Client: The target is a rhodanese domain-containing protein from Sphingobacteriales: MKTIVVDVRTTDEFNLDGHAEGSVNYPLDKIENYIDSLRQFDKVILVCRSGNRANIARSILLQAGISNIENQGAWQNVSMN

The starting nanobody is: QLQLVESGGGLVQAGGSLRLSCTASGSAILMGWFRQGPGKEREFVASIFVRSGRTYYADSVKGRFTISRDNAKNTLYLQMNSLKSEDTAVYYCAADTSELSSYDGLHWGKGTRVTVSS

Co-folded model of the target and the binder:
């Protein structure tokens, strides 16, 4: 099972405010550029600061045919379990 | 700082239509609508990328709601058709810009109330 944690915050937030270990930063405004690479994963976990940006990203990915998506809200709360 | 002002909310009968507007004071990369119904969490409704015009919808509104923009007026629209009581909510305009000016990285309007009566 191949899982990715995608942080959709800005690059500044990701680099300066900290981020979950092992997560990748695909900012919301650029998330469409990563759809093809995200198809390779069995599960996509989305995080941001509060969950609102992650909800927008979830809709984009669902419409692109990526079905196993979980919005885990704030990046500090991410769980791979 | 980007200002977002919603208008167009009101009372409407089930099966009716309503059009919401959101005027932005500046540019955004992505704009959208969220809503919060009584006793519910805020939920995503629809979004549009300003440059490409590509749109995305929550499943609960697909086929009934249409998001669009008037570039000349810098105004976002949500055309809501076939309204149901479950669409009753405060509707919020939201925008993603290149700047970090809010806690959650989105700029928010104050909201406009939509009530759908049966």
């Amino acid at each position: 099972m191949k899982t990715i944690v995608v942080d959709v915050r800005t690059t500044d937030e990701f680099n300066l405010d900290g981020h979950a270990e092992g997560s990748v930063n695909y900012p919301l405004d650029k998330i469409e550029n990563y759809i093809d690479s995200l198809r390779q994963f069995d599960k996509v976990i989305l995080v941001c600061r509060s969950g609102n940006r992650a909800n927008i990203a979830r809709s984009i990915l669902l419409q692109a045919g990526i079905s196993n998506i979980e919005n885990q809200g704030a990046w500090q709360n991410v769980s791979m379990n | 700082q980007l200002q977002l002002v919603e208008s167009g909310g009101g009372l409407v009968q089930a099966g009716g239509s309503l059009r919401l507007s959101c005027t932005a004071s500046g540019s955004a990369i992505l704009m959208g609508w969220f809503r919060q119904g009584p006793g519910k969490e805020r939920e995503f409704v629809a979004s549009i990328f300003v440059r490409s015009g590509r749109t995305y919808y929550a499943d609960s509104v697909k086929g009934r709601f249409t998001i669009s923009r008037d570039n000349a007026k810098n105004t976002l629209y949500l055309q809501m058709n076939s309204l149901k009581s479950e669409d009753t909510a405060v509707y919020y305009c939201a925008a993603d810009t290149s700047e970090l000016s809010s806690y959650d990285g989105l700029h928010w309007g104050k909201g406009t109330r939509v009530t759908v009566s049966s």

Consultant: All structures and binding effects discussed here are computed, not measured.

Client: Numbering each chain sequentially, the first step is R54H in the binder. What happens?

Consultant: Predicted affinity rises. Binder Arg54 forms a salt bridge with target Glu32, whereas histidine hydrogen-bonds to that glutamate and rests against it. A snug fit may matter more here than a full charge. Binder Tyr103 stops packing against target Arg49, but this variant becomes the template, the design on which further mutations build.

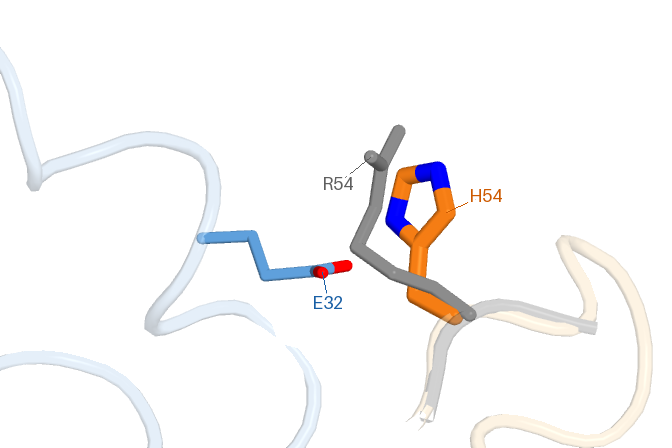
R54H beside target Glu32, with the old side chain gray, the new one orange and the target blue. Dashes in these pictures mark polar contacts in a single prediction; some don't hold up in repeat predictions, and the text doesn't count them.

Client: What does L106Q do?

Consultant: It is predicted to impair binding severely. Binder Leu106 lies against target Arg53 and Ile56, both in a helix, and with glutamine no reliable binding arrangement emerges. A polar amide probably suits this greasy contact poorly. The template keeps leucine.

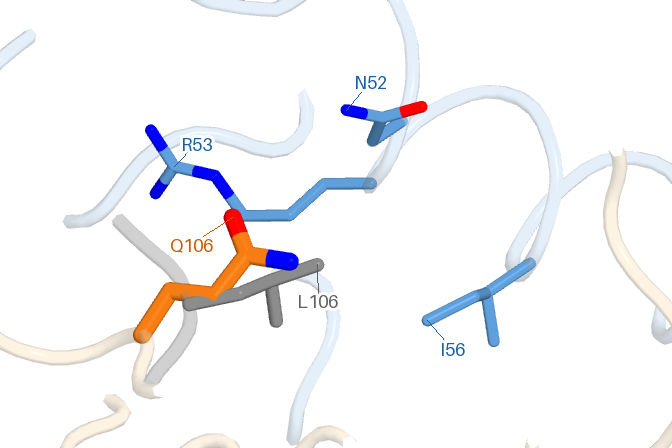
L106Q overlaid on the template's pose, with target Asn52, Arg53 and Ile56.

Client: How about Y56T?

Consultant: Predicted affinity falls sharply. Binder Tyr56 hydrogen-bonds to target Glu32 and packs against Glu32, Ser59, Ile60 and Gln63. The threonine variant cannot be placed with confidence. It retains a hydroxyl, but presumably lacks the reach to span that surface.

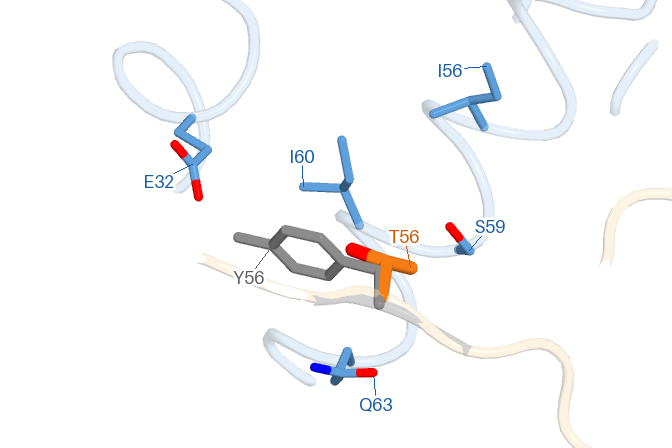
Y56T overlaid on the template's pose, with target Glu32, Ile56, Ser59, Ile60 and Gln63.

Client: And Y56M at the same position?

Consultant: The predicted effect is strongly negative, again without a dependable pose. Methionine is longer than threonine and hydrophobic, but has neither ring nor hydroxyl. The two steps suggest that the site favors tyrosine's broad face and polar tip, so binder Tyr56 stays.

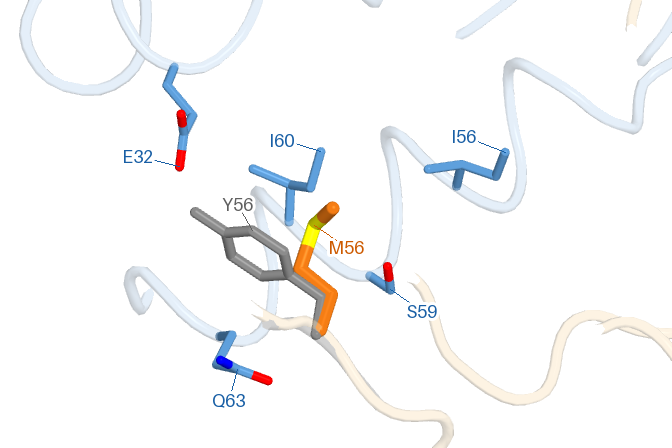
Y56M superimposed on the template's pose, with target Glu32, Ile56, Ser59, Ile60 and Gln63.

Client: What comes of D104E?

Consultant: Predicted affinity falls. Binder Asp104 makes a hydrogen bond to target Asn52 and a backbone hydrogen bond with Arg53. Glutamate loses both and only grazes target Arg49 and Arg53, although binder Tyr103 gains contact with target Asp17. Since the charge is the same, the extra length is the likely problem. Aspartate remains.

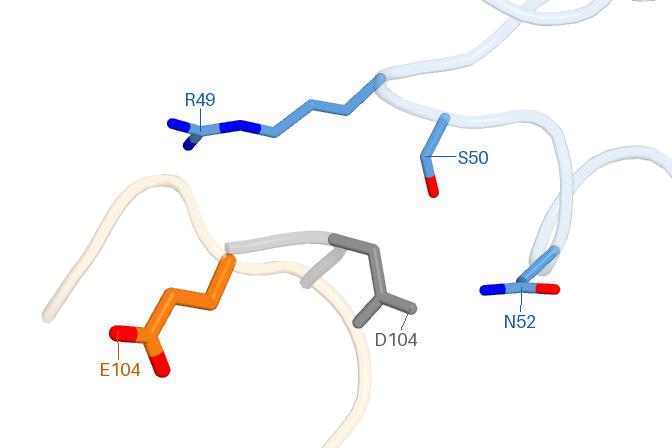
D104E with target Arg49, Ser50 and Asn52.

Client: How does L30F fare?

Consultant: It is predicted to impair binding greatly and is dropped. Binder Leu30 touches target Ile56, while phenylalanine leaves the complex uncertain. Both are hydrophobic, so the rigid ring may simply be a poor fit.

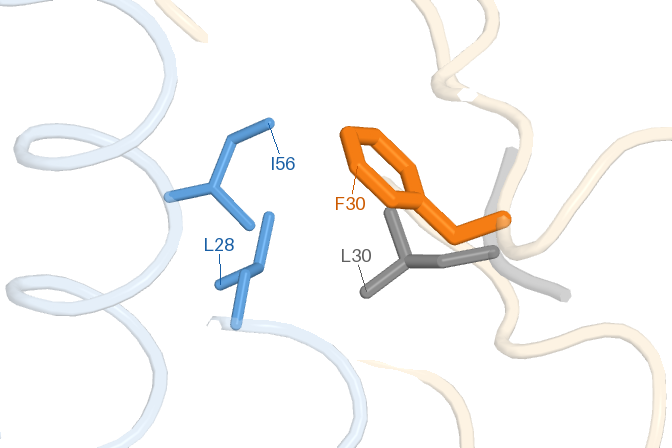
L30F with target Leu28 and Ile56.

Client: What about L106G?

Consultant: Predicted affinity falls steeply, and no convincing pose appears. Glycine removes the side chain that covers target Arg53 and Ile56, and may also loosen the binder's loop. The template is unchanged.

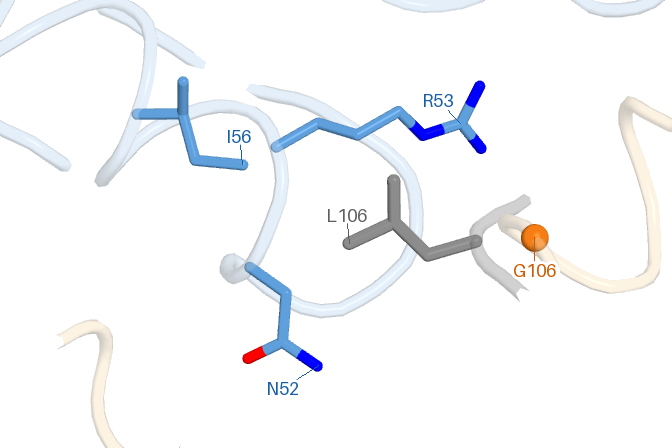
L106G with target Asn52, Arg53 and Ile56.

Client: What is the effect of F49L?

Consultant: The predicted effect is negative and large. Binder Phe49 spans target Asp29, Glu32 and Ile60, whereas the leucine variant has no trustworthy placement. Hydrophobicity alone seems insufficient without the ring's breadth, so phenylalanine stays.

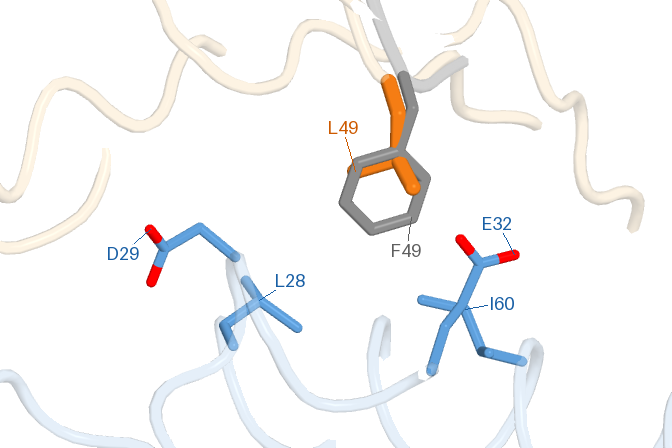
F49L with target Leu28, Asp29, Glu32 and Ile60.

Client: And S98K?

Consultant: This mutation is predicted to improve binding. Binder Ser98 hardly reaches target Thr10 and Asp29, both in loops. Lysine extends along Asp29 and forms a salt bridge with it, which apparently outweighs the nearby positive charge of target Lys30. The template now carries R54H+S98K.

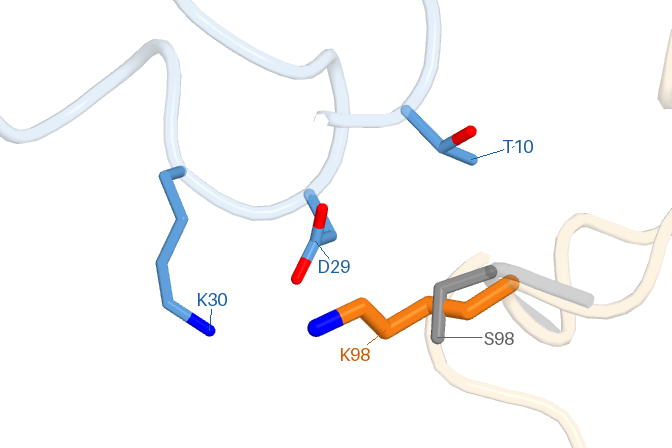
S98K with target Thr10, Asp29 and Lys30.

Client: What happens with D96L?

Consultant: Predicted affinity rises. Binder Asp96 holds a negative charge close to target Asp29; leucine removes it and packs against target Leu28 and Asp29. Relieved repulsion and added nonpolar contact are both plausible reasons.

The surroundings shift too. Binder Ser102 gains a backbone hydrogen bond with target Arg49, and binder Leu106 picks up contact with target Ile56. Binder Leu30 loses contact with target Leu28, and binder Lys98 gives up its packing and salt bridge with target Asp29. The template becomes R54H+D96L+S98K.

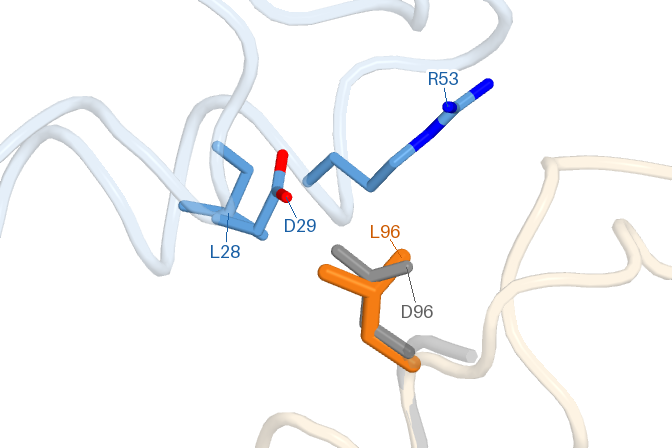
D96L with target Leu28, Asp29 and Arg53.

Client: How does L106F compare with that template?

Consultant: Predicted affinity falls a long way, so leucine stays. Phenylalanine meets the same target residues, Asn52, Arg53 and Ile56, so its own contacts do not explain the drop. Elsewhere, binder Ser47 and Tyr103 gain interactions while Leu96, Ser102 and Trp108 lose some, hinting that the ring displaces its neighbors.

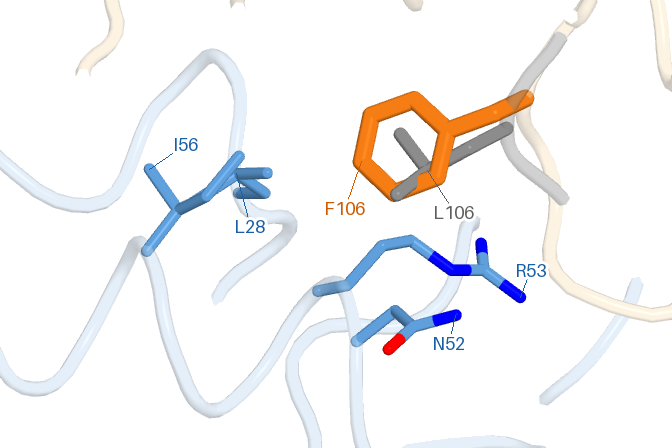
L106F with target Leu28, Asn52, Arg53 and Ile56.

Client: What does S102I do?

Consultant: The predicted effect is about neutral. Both residues make a backbone hydrogen bond with target Arg49, which probably explains why the side chain matters little. The template retains serine.

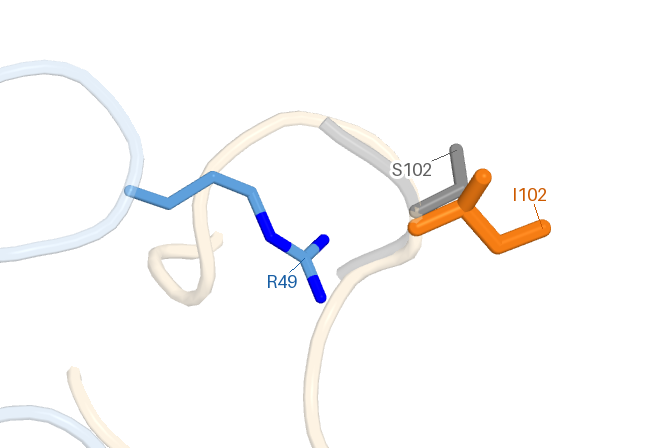
S102I with target Arg49.

Client: And F49N?

Consultant: It is predicted to impair binding heavily. Where binder Phe49 covers target Asp29, Glu32 and Ile60, asparagine merely brushes Glu32, and binder His54 loses its packing there too. New contacts from binder Leu30 and Tyr57 apparently cannot compensate. As with F49L, the missing ring is the likely cause, and the template stands.

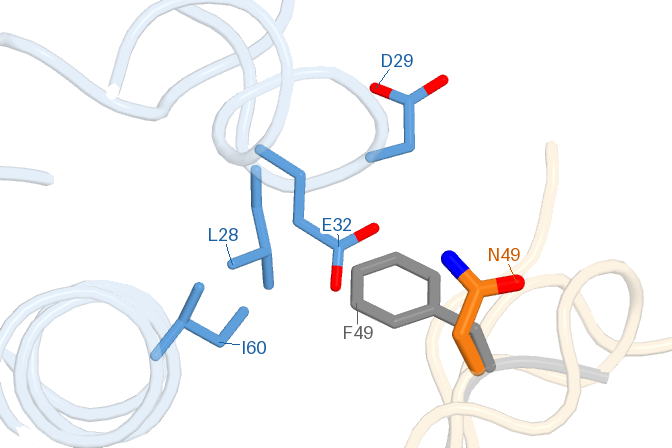
F49N with target Leu28, Asp29, Glu32 and Ile60.

Client: What follows from L100W?

Consultant: Predicted affinity is essentially unchanged. Binder Leu100 sits against target Thr10 and Glu13, and tryptophan against Glu13 and Arg49. Binder Tyr103 gains packing with target Arg49 and Ser50, while binder Ser102 loses its backbone bond. These exchanges seem to cancel, and leucine is kept.

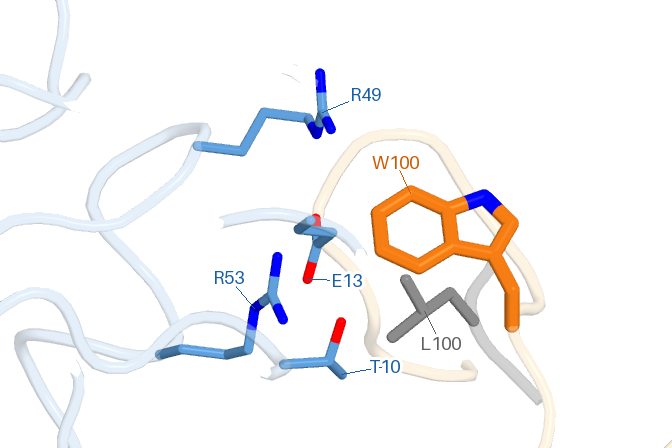
L100W with target Thr10, Glu13, Arg49 and Arg53.

Client: How about L96R?

Consultant: The predicted effect is strongly negative. Binder Leu96 nestles against target Leu28 and Asp29, but arginine yields no credible complex. Although it could in principle pair with Asp29, its bulk or the charge of target Arg53 may interfere. Leucine outranks both charged residues here and stays.

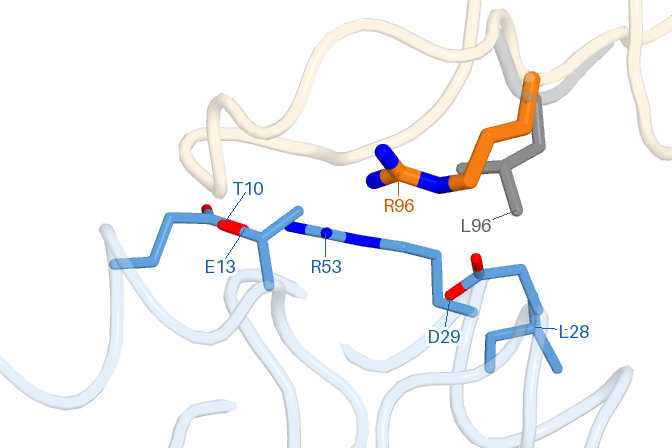
L96R overlaid on the template's pose, with target Thr10, Glu13, Leu28, Asp29 and Arg53.

Client: What about L30Q?

Consultant: Predicted affinity falls sharply, so the mutation is set aside. Binder Leu30 packs against target Ile56, whereas glutamine only skims Leu28, Ile56 and Ile60. Binder Tyr57 gains a backbone hydrogen bond with target Ser59, and binder Ser102 loses its bond with target Arg49. Together with L30F, this suggests a need for a nonpolar side chain of moderate size.

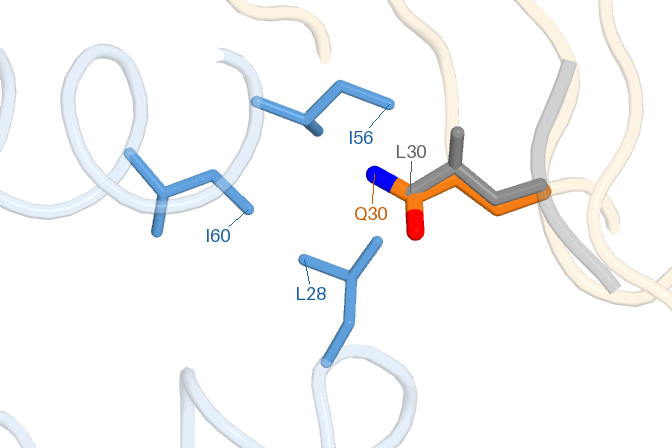
L30Q with target Leu28, Ile56 and Ile60.

Client: Which design ranks highest overall?

Consultant: R54H+D96L+S98K, with predicted affinity far above the start and a confidently modelled interface. Its sequence is: QLQLVESGGGLVQAGGSLRLSCTASGSAILMGWFRQGPGKEREFVASIFVRSGHTYYADSVKGRFTISRDNAKNTLYLQMNSLKSEDTAVYYCAALTKELSSYDGLHWGKGTRVTVSS

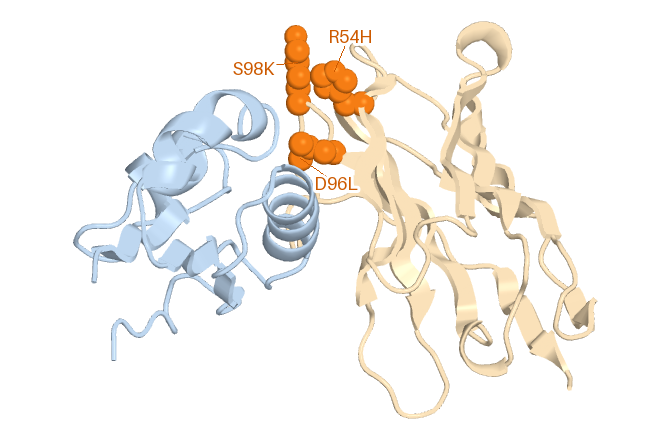
The final complex, with the target pale blue, the binder pale orange and the R54H+D96L+S98K side chains as orange spheres.

Client: What does this target want from a binder?

Consultant: The predictions favor closely fitted cover for the target's helical surface from Asn52 to Gln63. That means leucines at binder positions 30 and 106 against target Ile56, and aromatic rings at binder Phe49 and Tyr56 bridging target Glu32 and Ile60. Binder Phe34, Phe44 and Trp108 also line this surface, though no mutation tests them.

Around that core, they favor binder His54 against target Glu32, a short Asp104 in the binder for target Asn52, and uncharged binder Leu96 beside target Leu28 and Asp29. Lysine is preferred to serine at binder position 98, although its salt bridge is absent from the final model. Binder positions 100 and 102 each tolerate the larger residue tried, without predicted gain.

The predictions argue against removing the rings at binder positions 49 and 56, changing size or adding polarity at 30 and 106, lengthening 104, or placing either charge at 96.